The target was a bacterial HTH cro/C1-type domain-containing protein.

Target sequence: MSDDVVHNRIAVLRADRRVSRRGLAEALGVHYQTVGYLERGEYAPSLHLALRIARYFDVPVESVFSLEEFPRLT

Starting nanobody (VHH), numbered sequentially: EVQLVESGGGLVQPGGSLTLSCAASGFTSSILVMAWYRQAPGKKRELVAGILGSGGTTYMDSVKGRFTISRDNAKNSVYLQMNSLRAEDTAVYYCAAFSRMDLLKLYWGQGTLVTVSS

A model of the two together, with the target as the first chain:
Amino acid sequence: MSDDVVHNRIAVLRADRRVSRRGLAEALGVHYQTVGYLERGEYAPSLHLALRIARYFDVPVESVFSLEEFPRLT
Amino acid sequence: EVQLVESGGGLVQPGGSLTLSCAASGFTSSILVMAWYRQAPGKKRELVAGILGSGGTTYMDSVKGRFTISRDNAKNSVYLQMNSLRAEDTAVYYCAAFSRMDLLKLYWGQGTLVTVSS
Repeated sequence: MSDDVVHNRIAVLRADRRVSRRGLAEALGVHYQTVGYLERGEYAPSLHLALRIARYFDVPVESVFSLEEFPRLT
Repeated sequence: EVQLVESGGGLVQPGGSLTLSCAASGFTSSILVMAWYRQAPGKKRELVAGILGSGGTTYMDSVKGRFTISRDNAKNSVYLQMNSLRAEDTAVYYCAAFSRMDLLKLYWGQGTLVTVSS
């Protein structure tokens, strides 16, 4: 059984920083729709982009992206 | 070692109020999310309210307007002010927290019992 889903915590980390999807996209140099795709799990980032996102939030990349589901917050 | 210690539970009449407190210790990095969950007998544990370090809050629908979550980041503490309590609010209430450095790990307190009964 293959598990291709990459789970993420971008929305939570972004909310804590009070940053919009457009604000995050601007900081990362990507289109704002790319941030939306990332948050919904519809786009698996390159390693380079994943590391840049983790650096932006000042957390390990494993706090942002995982093949394991994150605990529910809702 | 990480510890979450709840207090403030007890017996209260319908329409009454309680304040729950939870103190966190042993975290080596900032706590991103602090939250209250509850579990009534025979039911699944459910999120009651959550609060981010920046102050953003979320509430389950049935408690909106009656419960208020707040936190004191300097003390690593979270509070739940419960007003207009109803019998349906009877449950064991659990404090929970996530560190910024490991969002896969949810830490739990031991729970504090709230009983709403005449």

All structures and effects on binding were computed rather than measured.

## Design 1: L104W

Relative to the starting design, predicted binding deteriorated with L104W. The CDR3 leucine had rested against target loop residues S66 and F70, whereas the variant could not be placed reliably. The larger indole may have been hard to accommodate, and the starting design remained the incumbent.

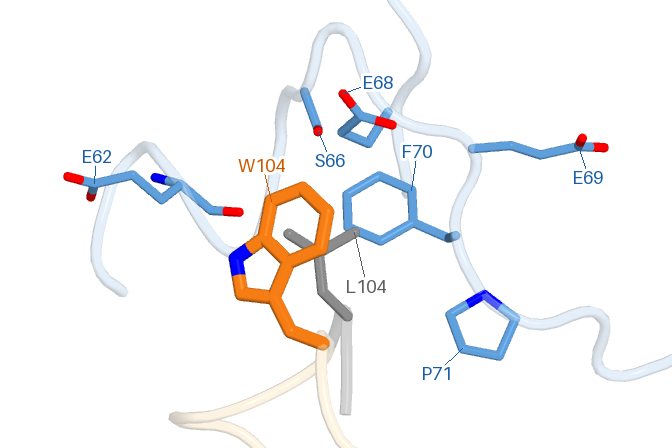
L104W, with the old side chain in gray, the new one in orange and target residues, including S66 and F70, in blue. Each close-up shows one of several predicted models, with close polar atoms joined by dashes; the description keeps to bonds found in a majority of the models.

## Design 2: G50Y and G53Y

The paired CDR2 mutations G50Y and G53Y were predicted to be strongly stabilizing for binding. Y50 reached target L73, where glycine had made no steady contact, and Y53 kept the backbone hydrogen bond to target D16. Binder L103 also gained a backbone hydrogen bond to target S63. Added nonpolar packing plausibly helped, but neither mutation was tested alone. Both were carried forward.

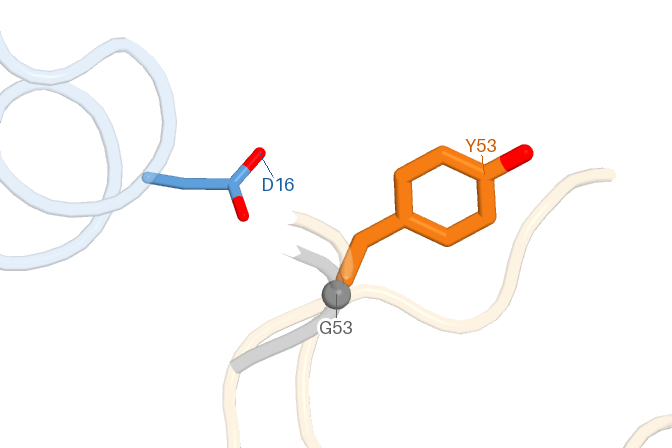
G53Y beside target D16.

## Design 3: F98M

Modelled with the target, the F98M variant was seemingly a stronger binder than the incumbent. In CDR3, phenylalanine had touched target P71 and L73, while methionine retained only P71. A flexible side chain may have fitted more easily, although the contacts alone did not explain the gain. M98 was kept.

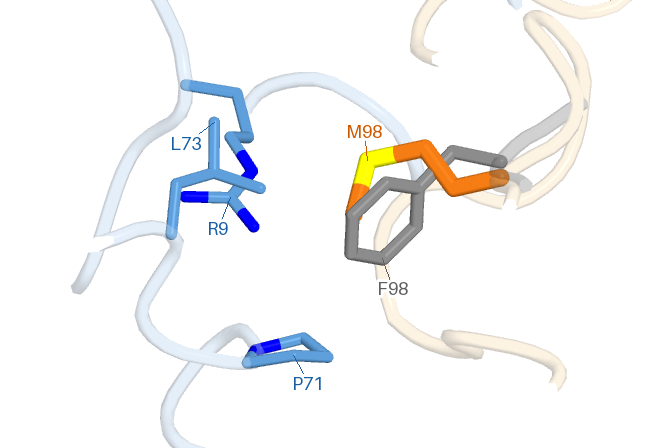
F98M with target R9, P71 and L73.

## Design 4: L103R

Introducing L103R produced a large decline in predicted binding, and it was rejected. The CDR3 leucine had nestled among target R9, L13, S63 and F70, with a backbone hydrogen bond to S63. Arginine instead lay against target E62. Binder L32 reached target L13, and binder S99 and R100 formed backbone hydrogen bonds to target R9, but binder Y37, L47 and R100 lost their respective links to target R72, T74 and S63. A charge in this partly hydrophobic site probably shifted the interface.

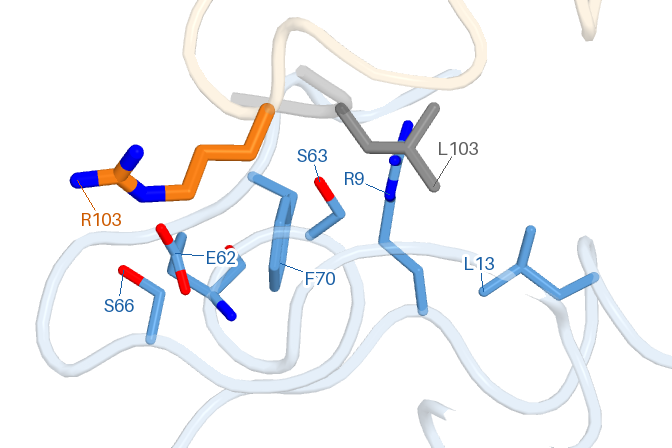
L103R among target R9, L13, E62, S63 and F70.

## Design 5: L52W

With L52W, the modelled complex seemed far more loosely bound. The CDR2 leucine had sat against A15 and D16 on a target helix, and no dependable binding geometry emerged with tryptophan. Its ring system was perhaps too large to lie against the helix. L52 was retained.

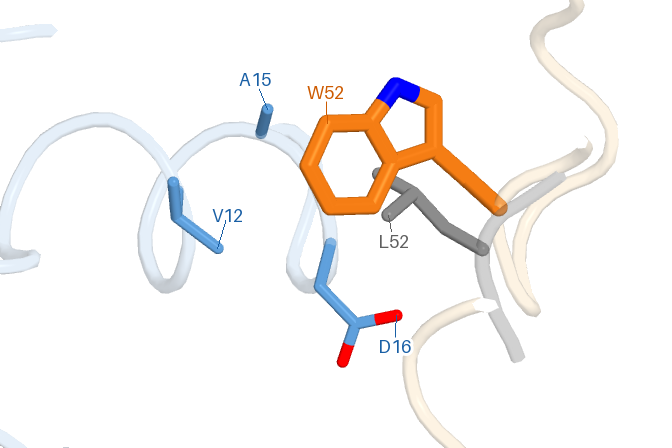
L52W near target V12, A15 and D16.

## Design 6: Y53H

Relative to the incumbent, predicted binding was essentially unchanged by Y53H. Either residue at this CDR2 position hydrogen-bonded to target D16 through its backbone, which may explain why the choice of ring mattered little. The incumbent kept Y53.

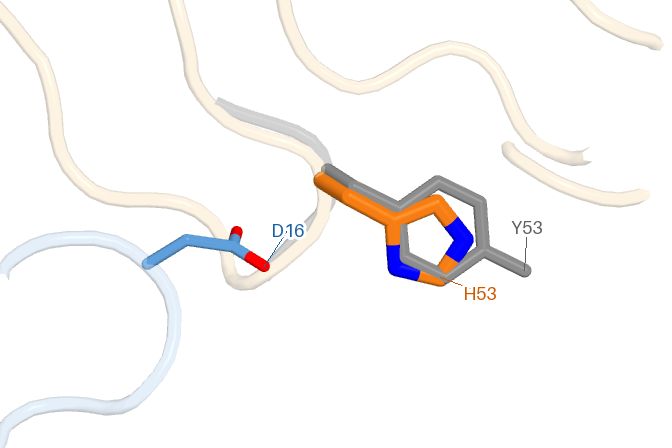
Y53H beside target D16.

## Design 7: V33I

The CDR1 mutation V33I was computed to be roughly neutral for binding. Isoleucine preserved valine's contact with target L73 and also reached target V12. The extra methyl group was apparently tolerated without clear benefit, and V33 stayed.

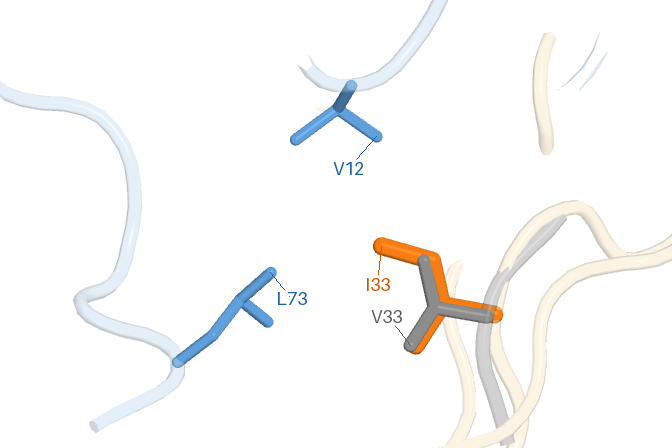
V33I with target V12 and L73.

## Design 8: S54I and L104W

The variant combining S54I and L104W was modelled as a much weaker binder. In CDR2, serine had hydrogen-bonded to the side chain and backbone of target D16, and its own backbone had bonded to target D16 and R18. Isoleucine, which has no hydroxyl, merely touched target D16, R17 and R18.

In CDR3, W104 added target E68 to the existing S66 and F70 contacts. Binder L103 gained a backbone hydrogen bond to target R9, but binder R100, D102 and L103 lost theirs to target S63. The lost hydrogen bonds probably outweighed the new packing. Because L104W had already been unfavorable in the starting design, the cost could not be assigned to S54I alone. Neither was kept.

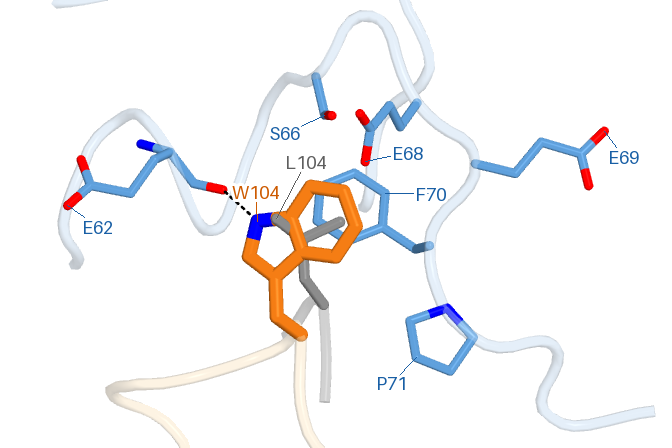
L104W near target S66, E68 and F70.

## Design 9: L52D

Introducing L52D brought a steep fall in predicted binding, leaving the incumbent in place. Leucine had covered target A15 and D16, but the aspartate variant had no well-defined placement. Loss of nonpolar surface and repulsion from D16 were both plausible causes.

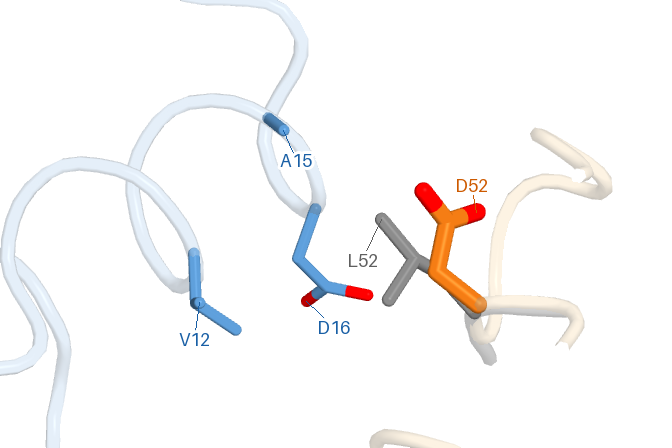
L52D near target V12, A15 and D16.

## Design 10: L52I

With L52I, the predicted complex appeared more loosely bound. Isoleucine still touched target D16 but no longer A15. The hydrogen bond from binder Y37 to the target L73 backbone disappeared, as did that from the binder Y53 backbone to target D16. Together with L52W and L52D, this suggested that leucine's shape mattered as well as its hydrophobicity. L52 was again retained.

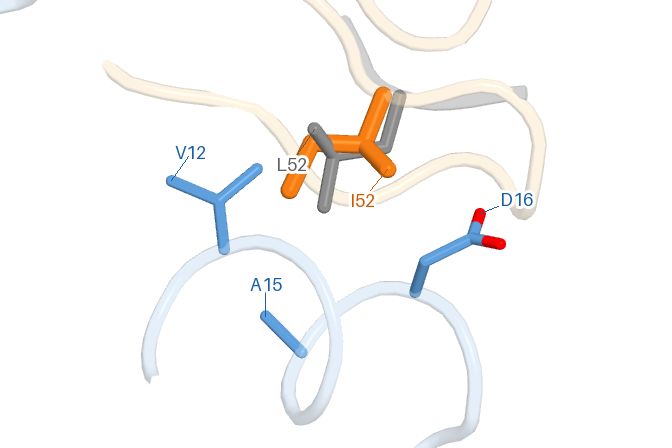
L52I alongside target V12, A15 and D16.

## Design 11: L32I

Compared with the incumbent, computed binding stayed about the same with L32I. Both isomers contacted target D16, so this CDR1 position seemed less sensitive to branching than position 52. The mutation was not adopted.

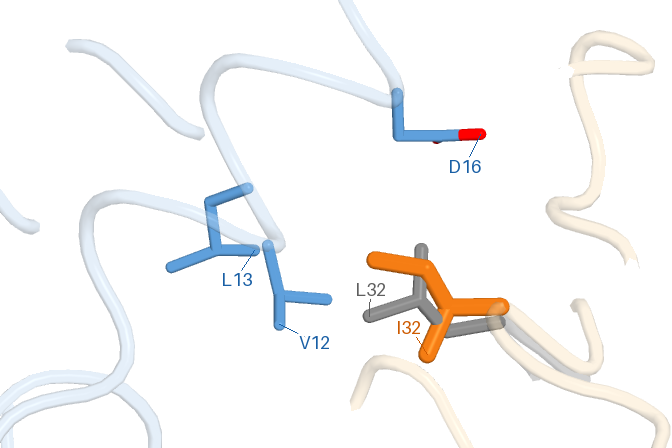
L32I with target V12, L13 and D16.

## Design 12: L106I

The CDR3 mutation L106I was predicted to stabilize binding and became part of the incumbent. Isoleucine, like leucine, lay against target P71, while binder M98 regained contact with target L73. The benefit may therefore have come indirectly, through better seating of a nearby side chain.

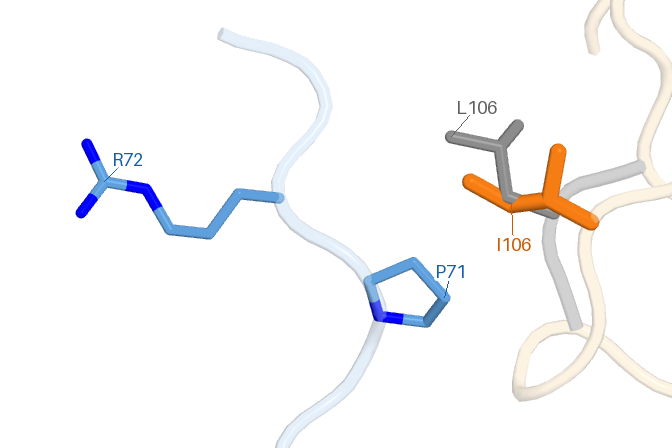
L106I beside target P71 and R72.

## Design 13: M101R and L103R

In the modelled complex, the variant bearing M101R and L103R was seemingly a far weaker binder. Binder M101 had contacted target P60, binder L103 had occupied the site around target L13 and F70, and both had made backbone hydrogen bonds to target S63. No trustworthy arrangement was found with the CDR3 arginines. L103R had been very costly alone, so the effect of M101R remained unresolved. Both were discarded.

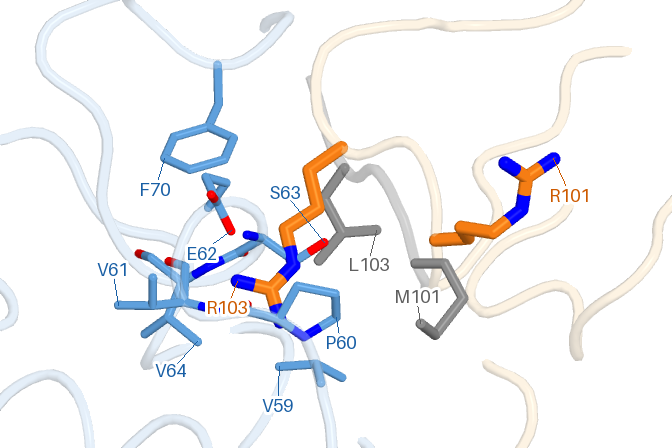
M101R and L103R overlaid on the earlier design's pose, with target residues including P60, E62, S63 and F70.

## Design 14: M98Y

Introducing M98Y led to a decline in predicted binding. Methionine by now contacted only target L73, whereas tyrosine touched both P71 and L73, as phenylalanine had. Both aromatic residues fared worse than methionine, suggesting that flexibility suited this CDR3 site better than a rigid ring. M98 stayed.

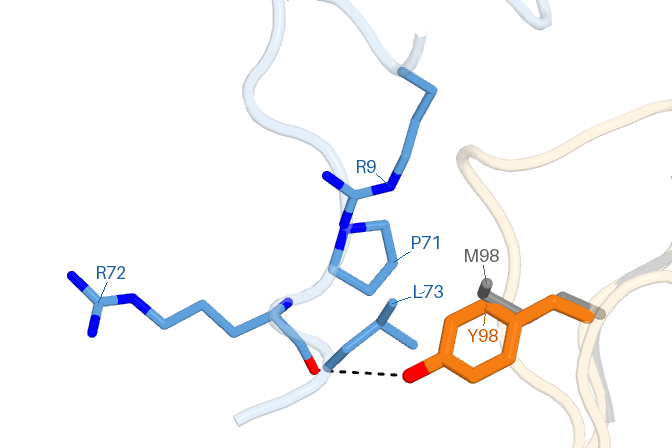
M98Y with target R9, P71, R72 and L73.

## Design 15: D102K

With D102K, the computed complex seemed much more loosely bound, and aspartate was retained. This CDR3 residue had engaged target S63 through a backbone hydrogen bond, and the lysine variant could not be positioned with confidence. That contact did not explain a side-chain preference, although charge reversal might have disturbed the loop's conformation.

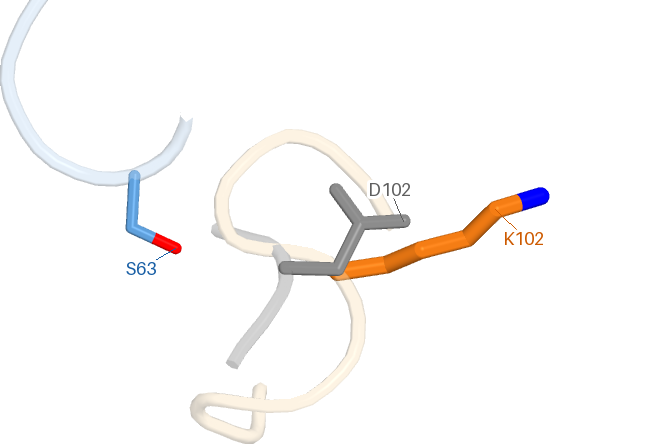
D102K overlaid on the earlier design's pose, beside target S63.

## Design 16: L103H

Relative to the incumbent, predicted binding deteriorated sharply with L103H. Leucine had fitted among target R9, L13, S63 and F70, while the binding mode with histidine was uncertain. As with arginine, a polar side chain seemed a poor match for L13 and F70. L103 was kept.

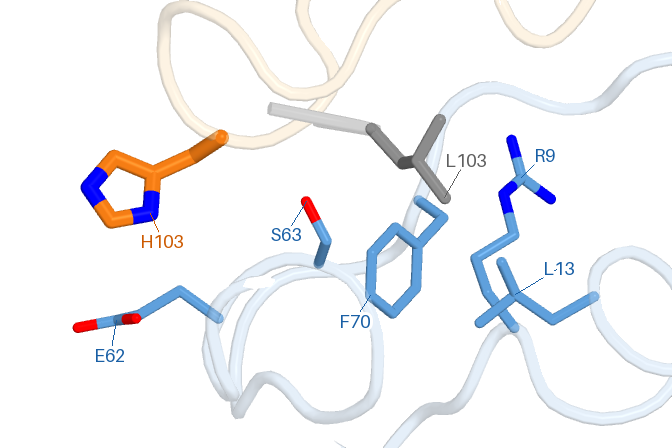
L103H superimposed on the earlier design's pose, among target R9, L13, E62, S63 and F70.

## Design 17: R100G

The CDR3 mutation R100G was predicted to be strongly destabilizing for binding and was rejected. Despite the nearby positive charge of target R17, arginine had hydrogen-bonded to the backbone of target F57 and D58, lain along target V59 and bonded through its own backbone to target S63. The glycine variant gave no reliable complex, possibly because it both lacked the side chain and loosened the loop.

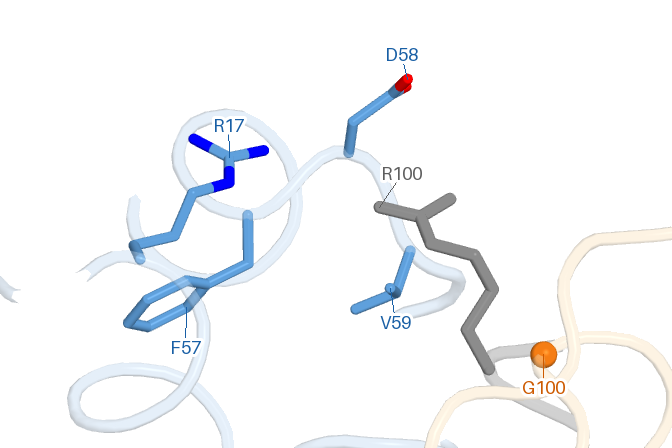
R100G superimposed on the earlier design's pose, with target R17, F57, D58 and V59.

## Final design and target preferences

The best design carried G50Y, G53Y, F98M and L106I. It was predicted to bind far better than the starting design, and its interface was modelled with confidence.

Final sequence: EVQLVESGGGLVQPGGSLTLSCAASGFTSSILVMAWYRQAPGKKRELVAYILYSGGTTYMDSVKGRFTISRDNAKNSVYLQMNSLRAEDTAVYYCAAMSRMDLLKIYWGQGTLVTVSS

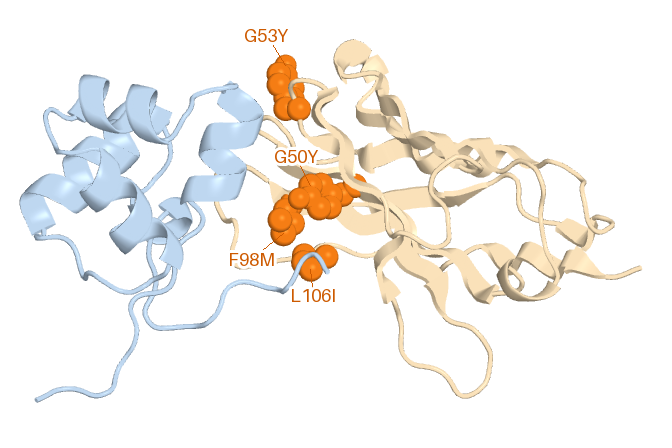
The whole final complex, with the target in pale blue, the binder in pale orange and the side chains changed from the start as orange spheres.

The predictions favored a CDR3 in which positions 100 to 103 held target S63 through backbone hydrogen bonds. Within that loop, they preferred arginine at 100 to reach the target backbone, aspartate over lysine at 102, and leucine at 103 and 104 against target F70. At target P71 and L73, they favored the nonaromatic, hydrophobic I106 and M98. Binder V33, Y50 and framework L47 also covered L73, and framework Y37 bonded to the target R72 backbone.

Around target A15 and D16, the favored CDR2 had leucine at 52 and a small, hydrogen-bonding serine at 54, although the latter was changed only alongside another mutation. Binder positions 32, 33 and 53 tolerated similar side chains.

The predictions argued against polar or charged residues at 103, glycine at 100, aromatic rings at 98, tryptophan at 104, and added bulk, negative charge or β-branching at 52. Side-chain fit and preserved hydrogen bonds appeared to matter more than simply touching more of the target.